# An antibody Fv against the molybdopterin synthase sulfur carrier subunit

This site on the molybdopterin synthase sulfur carrier subunit of Actinomycetota poses a mixed chemical problem. It combines nonpolar patches, charged side chains and a glycine-rich tail that offers mostly backbone to grip. All structures and binding effects described here come from computation, not from experiment.

Target: MATLRLFASAREAAGCGSDTFPEKSVGALLDAAIGRYGTPFAEVLPTCRVWLNGEEADRETALQDSDEVAVLPPVSGGL

Starting Fv: VH: QVQLQESGPGLVKPSETLSLTCTVSGYSSSSDYTENWIRQPFGKGLEWMGYIKDNGETDFNPSLKNRVTISRDTSKNQFSLKLSSVTAADTAVYYCARFDETRYKVYWGQGTTVTVSS VL: DIQMTQSPSSLSASVGDRVTITCRASQDINIYLNWYQQKPGKAPKLLIYYAEILQSGVPSRFSGSGSGTDYTFTISSLQPEDIATYFCQQNFSDPVTFGGGTKLEIK

In silico complex, binder last:
């Protein structure tokens, strides 16, 4: 199971800061997260950056059980 | 790696306009970044002055009212600060900084001291 | 504007000590909080973002935590090279604002 880490407005929309998913790609994990958390999360997610183990990741990127996917909402201002 | 360098006069007379340029050099593949000016009076805290985004959108600290302008010259990889009607209270170290939101990294210039004095 | 109140303003500690610095926001900032280190004559260096994520290359003795209005920065075992001023900074709402800083010295 890969771990999903949620921050800021993504954490607020999901109602949790951490969760686990059995899906085998970043995209499948995020789609499953939309189903689990519902519309508030689905609306926030497109504004967010998605990382795998601290680096940018595409939806097609494969996942392993020790992997950590992070959802990072945009920040205010320039800094 | 990205590097930033401030340039401009170190001494400005009261009531005149402070003008600084930040030159950005080095390799970057980032598509989402925001360029900022921050200042720090000697021995004091940091004050954010404003930004210009990669799309040209600007915003400024309301505490500086209408005195701040930030602009970009993409052809020279530069962005600039103008602060009008300066007083001694504007004496500070001025930093330019680029925020790379893709990697969540902030690249700072080394800082340049500007003194406002007759 | 969101006021960031940082405490203490100065701190003296011995090598190996656990050091804790706090930052309080005037309203809920939902973990939109950064911690910076600034050494004399140098630009600030980002250490921690989203209140808890360590910037790459930052030693693991640094950590952050908190939520809502109350945030904490910790050095688990102080090293001589950690002498600096530390600032919190919020990016929840414009204008971006910084705490007043904590000057950390070695006894």
């Amino acid at each position: 199971m890969a771990t999903l880490r949620l921050f800021a407005s993504a954490r607020e929309a999901a109602g949790c800061g951490s969760d686990t998913f059995p899906e085998k790609s970043v995209g499948a994990l995020l789609d499953a997260a939309i189903g689990r958390y519902g519309t508030p999360f689905a609306e926030v997610l497109p504004t967010c950056r998605v990382w795998l183990n601290g680096e940018e990741a595409d939806r097609e990127t494969a996942l392993q059980d020790s992997d950590e996917v992070a959802v990072l909402p945009p920040v205010s201002g320039g800094l | 790696q990205v590097q930033l360098q401030e340039s401009g006069p170190g001494l400005v007379k009261p009531s005149e306009t402070l003008s600084l340029t930040c030159t950005v050099s080095g390799y970057s593949s980032s598509s989402d970044y925001t360029e900022n000016w921050i200042r720090q009076p000697f021995g004091k805290g940091l004050e954010w002055m404003g930004y210009i985004k990669d799309n040209g959108e600007t915003d400024f600290n309301p505490s500086l009212k209408n005195r701040v302008t930030i602009s970009r010259d993409t052809s020279k990889n530069q962005f600039s600060l103008k602060l009008s009607s300066v007083t001694a209270a504007d004496t500070a170290v001025y930093y330019c900084a680029r925020f790379d939101e893709t990697r969540y990294k902030v690249y700072w210039g080394q800082g340049t001291t500007v003194t406002v004095s007759s | 504007d969101i006021q960031m109140t940082q405490s203490p303003s100065s701190l003296s500690a011995s090598v190996g000590d656990r050091v804790t610095i706090t930052c309080r926001a005037s309203q809920d900032i939902n973990i939109y909080l950064n911690w910076y280190q600034q050494k004399p004559g140098k630009a600030p260096k980002l250490l921690i973002y989203y209140a808890e994520i360590l910037q790459s290359g930052v030693p693991s003795r640094f950590s952050g935590s908190g939520s809502g209005t109350d945030y904490t920065f910790t050095i688990s075992s102080l090293q001589p090279e950690d002498i600096a001023t530390y600032f919190c900074q919020q990016n929840f709402s414009d204008p971006v604002t910084f705490g007043g800083g904590t000057k950390l010295e070695i006894k």

Numbering is sequential along each chain. Antibody residues are marked heavy or light, and unmarked residues belong to the target. Each step mutates the template, the best design so far, and is compared with it.

## The light-chain loops and the tail

Step 1 combines light N30K, Y32D and E52G. Light N30 hydrogen-bonds to E12, light Y32 contacts A8, V75 and the P74 backbone, and light E52 forms salt bridges with R5 and R11. Predicted affinity falls sharply. No reliable pose emerges, plausibly because ring packing and charge pairing disappear together.

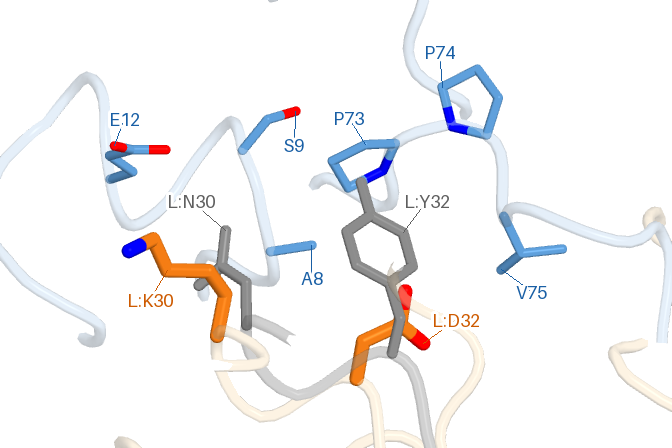
Light N30K and Y32D near A8, E12 and P74, with old side chains gray, new ones orange and target residues blue. Dashes in these pictures mark polar contacts in a single prediction; some don't hold up in repeat predictions, and the text doesn't count them.

Step 2 pairs light Y32N, at the same tyrosine, with light F92Y, at a CDR-L3 residue grazing S76. Predicted affinity is lower. Light Y92 stays peripheral, while light N32 hardly reaches A8 and V75, suggesting that the lost ring matters.

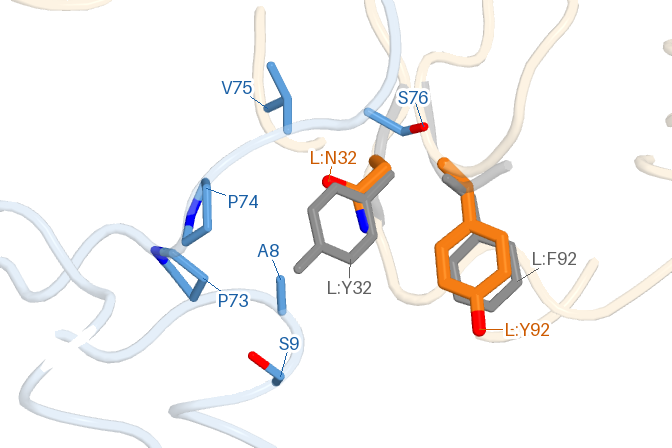
Light Y32N and F92Y near A8, V75 and S76.

Step 3 makes heavy Y51N, light I53Q and light D94G. The originals respectively lie against G77 and G78, pack on F7, and hydrogen-bond to S76 and G77. The set is predicted to be deleterious. Heavy N51 bonds to the G77 backbone, which apparently cannot offset the lost packing and the light D94 bonds.

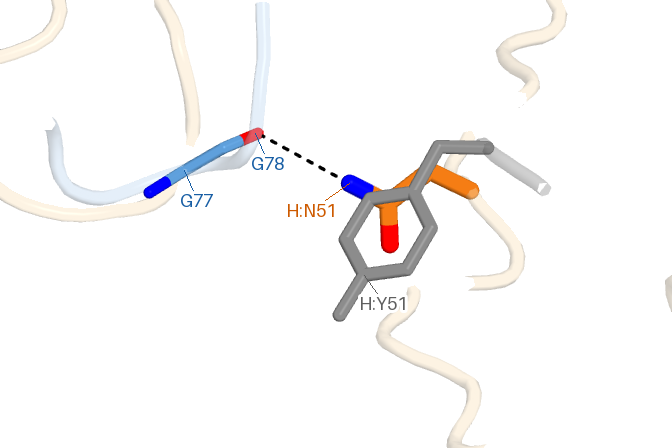
Heavy Y51N beside G77 and G78.

## CDR-H3, CDR-L2 and the nonpolar surface

Step 4, heavy Y104F, removes the hydroxyl from a CDR-H3 ring resting on W51 and V75. Predicted affinity rises, and this becomes the template. The ring keeps only V75, and hydrogen bonds come and go elsewhere. Phenylalanine may be easier to bury, but the contacts offer no clear explanation.

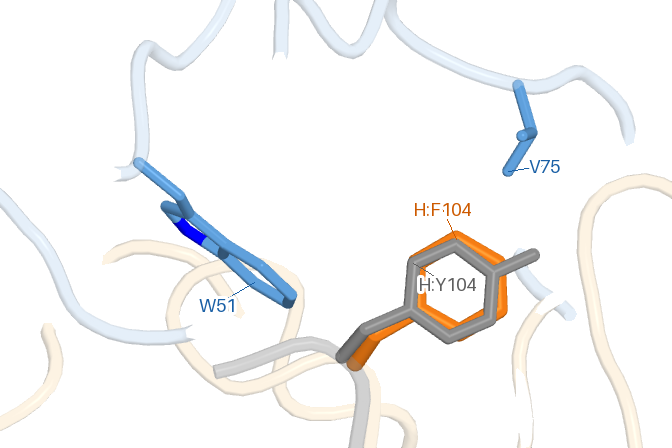
Heavy Y104F with W51 and V75.

Step 5 is light Y50L. This CDR-L2 tyrosine spans F7, A8, L72, P73 and V75 and hydrogen-bonds to the P73 backbone. Predicted affinity is much lower. Leucine reaches only F7, so a nonpolar side chain alone seems insufficient.

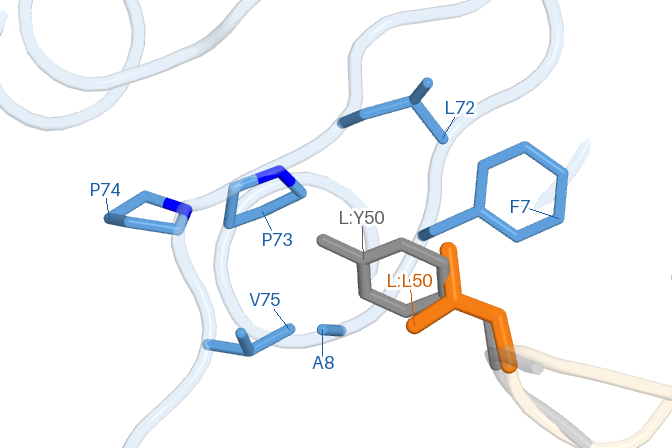
Light Y50L among F7, A8, L72, P73 and V75.

In step 6, heavy F99I replaces a ring packed against V75, G78 and L79, and light S93R alters a marginal neighbor of S76. The pair is predicted to be strongly deleterious. Light R93 remains marginal, and the isoleucine merely brushes G78 and L79, probably lacking the reach.

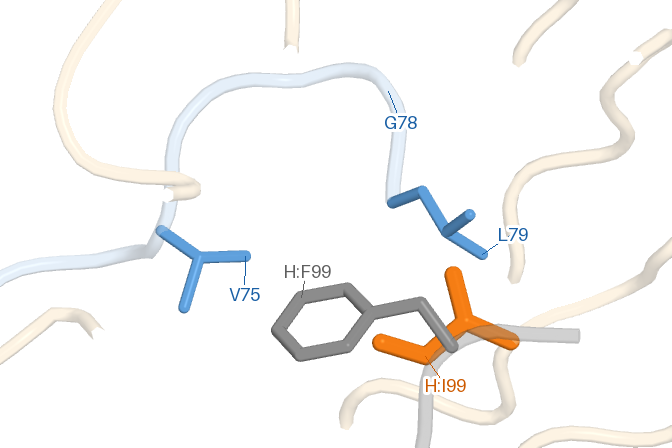
Heavy F99I near V75, G78 and L79.

Step 7 repeats light Y50L with light N30D and I53L, at residues touching A8 and E12, and F7, respectively. Predicted affinity falls steeply. Light D30 pairs with R11, but both leucines settle on W51, likely leaving the tyrosine's patch uncovered.

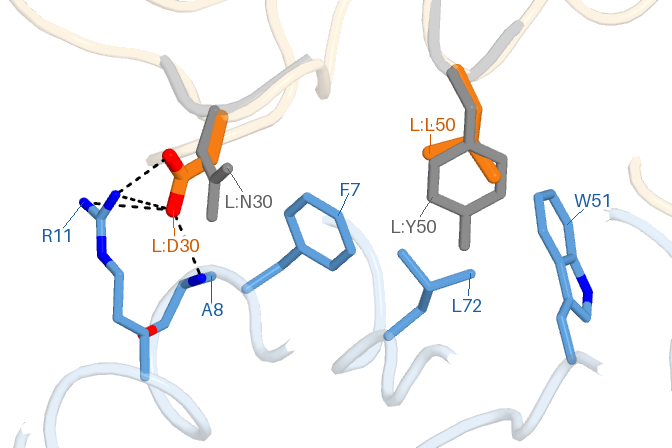
Light Y50L and N30D near F7, R11 and W51, with the old binder laid onto the new pose.

Step 8 applies light Y50G and I53T to these two partners of F7. Predicted affinity is far lower. The model finds no convincing pose, consistent with stripping away CDR-L2's nonpolar surface.

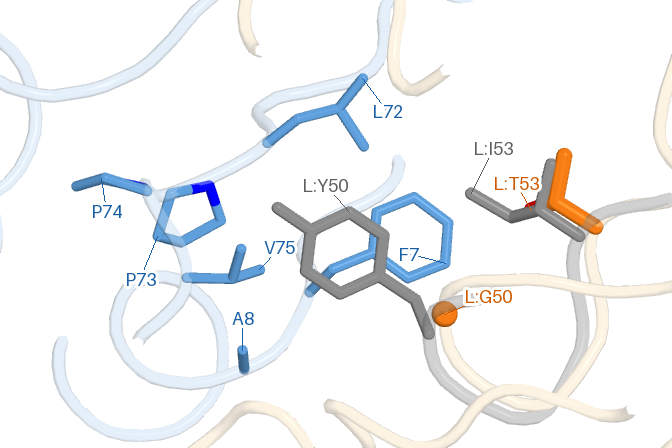
Light Y50G and I53T near F7 and L72, with the variant laid onto the template's pose.

Step 9 combines heavy F99Y, on the tail, light Y50F, on the F7 patch, and light S93N, beside S76. Predicted affinity falls. Both rings keep their packing partners, but light F50 cannot bond to P73, one possible cause.

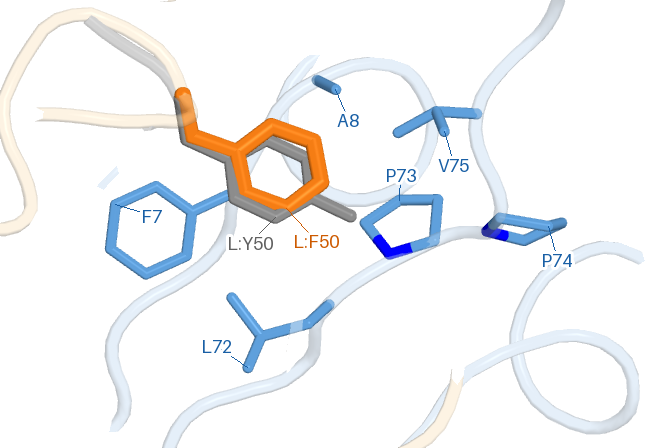
Light Y50F with F7, L72 and P73.

Step 10 makes heavy E101Q, heavy R103P and light F92D. Heavy E101 forms a salt bridge with R49, heavy R103 skims W51, and the light F92 backbone bonds to S76. These mutations are predicted to be deleterious. The pose shifts, heavy Q101 packs on P74 and V75, and R49 loses its salt bridges to heavy residues 32 and 101. Proline may distort CDR-H3, though its effect is not isolated.

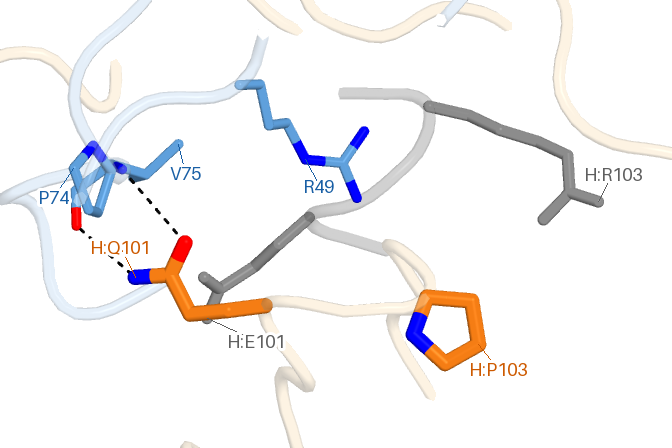
Heavy E101Q and R103P near R49, P74 and V75.

Step 11 joins heavy F99L and E101Q, changing contacts with the tail and R49. Predicted affinity is lower. Leucine keeps G78 and L79 but loses V75, while glutamine leaves R49 for P74. Either loss could contribute.

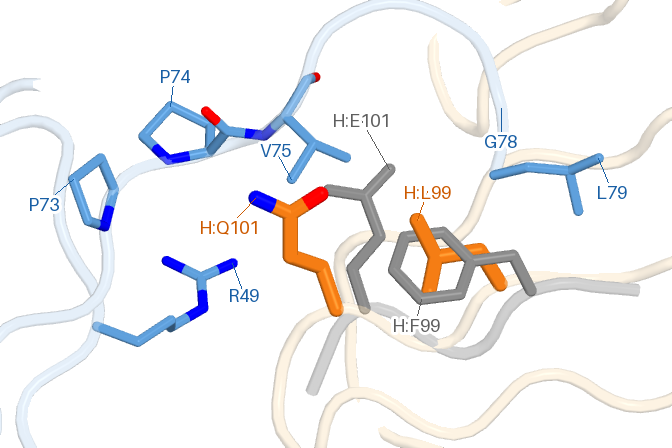
Heavy F99L and E101Q near R49, P74, V75 and L79.

Step 12, light Y50N, puts a small amide in place of the ring spanning F7 to V75. It is predicted to be severely deleterious. No dependable pose remains, suggesting that hydrogen-bonding capacity cannot replace the ring.

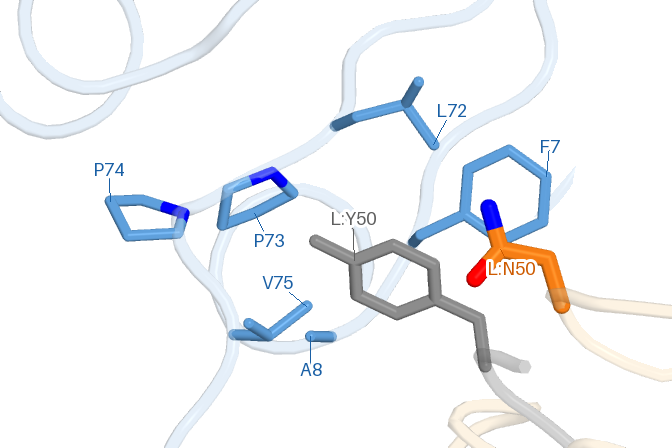
Light Y50N near F7, L72 and P73.

Step 13 combines heavy Y51W, at a contact with G77, and light Y50F, at the tyrosine bonded to P73. Predicted affinity falls. Tryptophan covers G77 and G78, while phenylalanine again keeps the packing without the bond. The repetition points to the hydroxyl, although light Y50F is never tested alone.

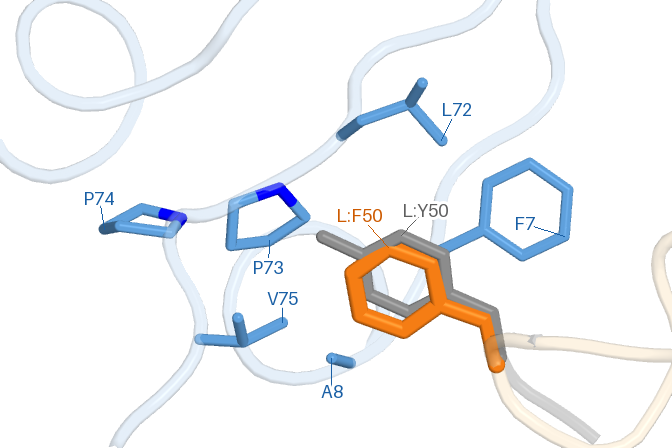
Light Y50F beside F7, P73 and V75.

## The tail and the charged edges

Step 14 makes heavy F99R, light I31D and light I53L. The phenylalanine packs on V75, G78 and L79; both isoleucines touch F7, and light I31 also touches A8. Predicted affinity is higher, and all three mutations enter the template. Heavy R99 keeps V75 and L79 while hydrogen-bonding to the G77 and G78 backbone. Light D31 bonds to the A8 backbone and pairs with R11, and light L53 stays on F7. The added polar contacts probably help, but none can be credited alone.

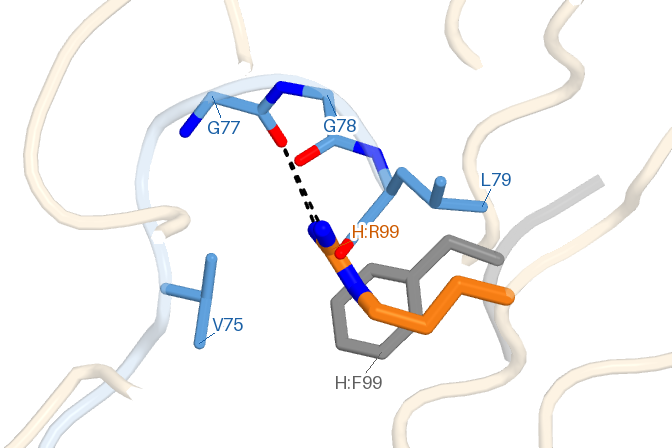
Heavy F99R with V75, G77, G78 and L79.

Step 15 pairs light L53I, a reversion at the F7 contact, with light N91L, at an amide that packs on V75 and bonds to the L79 backbone. Predicted affinity falls markedly. Isoleucine keeps F7, whereas light L91 bonds to S76 through its backbone and loses the L79 bond, the likelier cause.

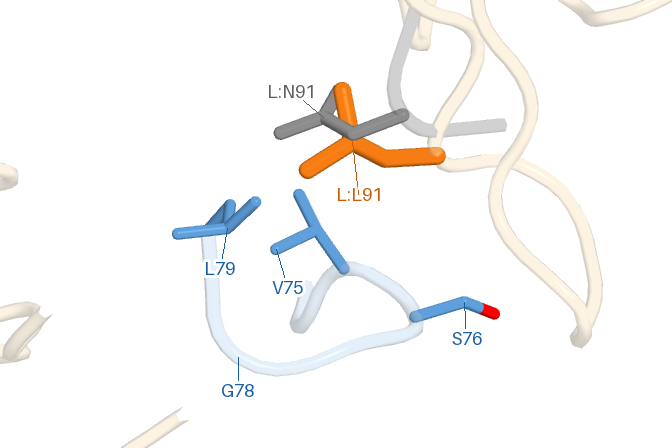
Light N91L near V75, S76 and L79.

Step 16 revisits heavy E101Q and light F92D. In this template, heavy E101 holds R49 only through a backbone hydrogen bond, and light F92 has no persistent contact. The pair is predicted to be beneficial and is carried forward. Both new residues only graze the target, while heavy D32 gains packing on R49 and heavy T34 gains a bond to G78. The effect may be indirect. Step 10 differs in both its template and its proline, so the reversal has no single explanation.

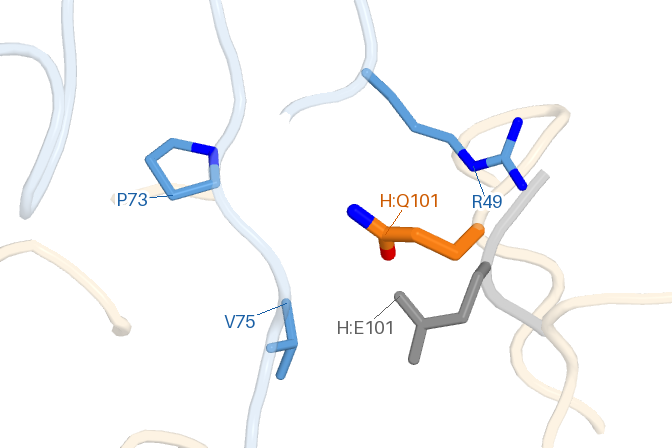
Heavy E101Q near R49, P73 and V75.

Step 17 combines heavy R99I and light N91L. Both originals pack on V75 and L79 and hydrogen-bond to the tail backbone. Predicted affinity is much lower. The replacements retain some packing but none of those bonds, suggesting that nonpolar contact alone cannot secure the tail.

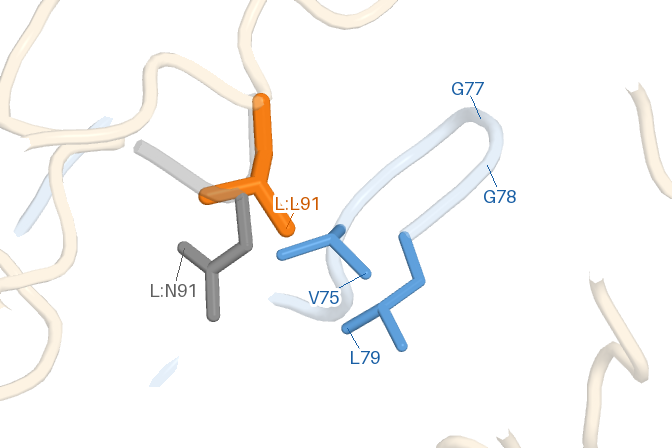
Light N91L with V75, G77, G78 and L79.

## The whole interface

The best design comes from step 16, with predicted affinity far higher than at the start and a confidently modelled interface. It carries heavy F99R, E101Q and Y104F and light I31D, I53L and F92D.

Final Fv: VH: QVQLQESGPGLVKPSETLSLTCTVSGYSSSSDYTENWIRQPFGKGLEWMGYIKDNGETDFNPSLKNRVTISRDTSKNQFSLKLSSVTAADTAVYYCARRDQTRFKVYWGQGTTVTVSS VL: DIQMTQSPSSLSASVGDRVTITCRASQDINDYLNWYQQKPGKAPKLLIYYAELLQSGVPSRFSGSGSGTDYTFTISSLQPEDIATYFCQQNDSDPVTFGGGTKLEIK

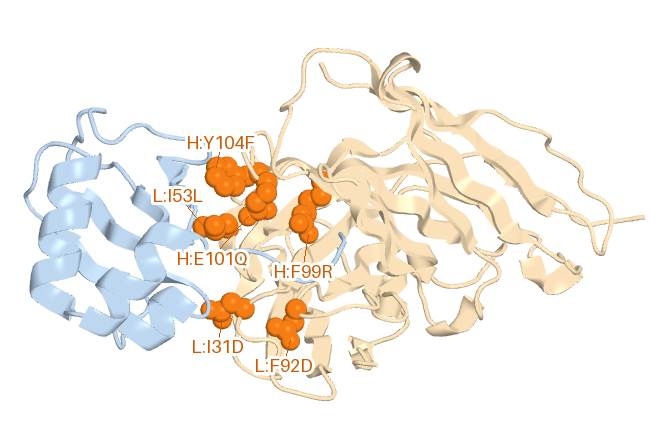
The final complex, with the target pale blue, the binder pale orange and side chains that differ from the start as orange spheres.

The predictions favor aromatic cover for the nonpolar surface. The clearest preference is tyrosine at light 50, whose ring covers F7, L72 and V75 and whose hydroxyl appears to hold the P73 backbone. Light Y32 over A8 and V75, heavy F104 by W51 and L72, and a nonpolar light 53 on F7 complete this face.

For the tail, they favor side chains that both pack and hydrogen-bond, notably heavy R99 and light N91. The target's arginines are met by acids: light D31 at R11, light E52 at R5 and heavy D32 at R49. Avoid shrinking light Y50, and be wary of shrinking light Y32 or placing aliphatic residues at heavy 99 or light 91, although those last three warnings rest on combined mutations.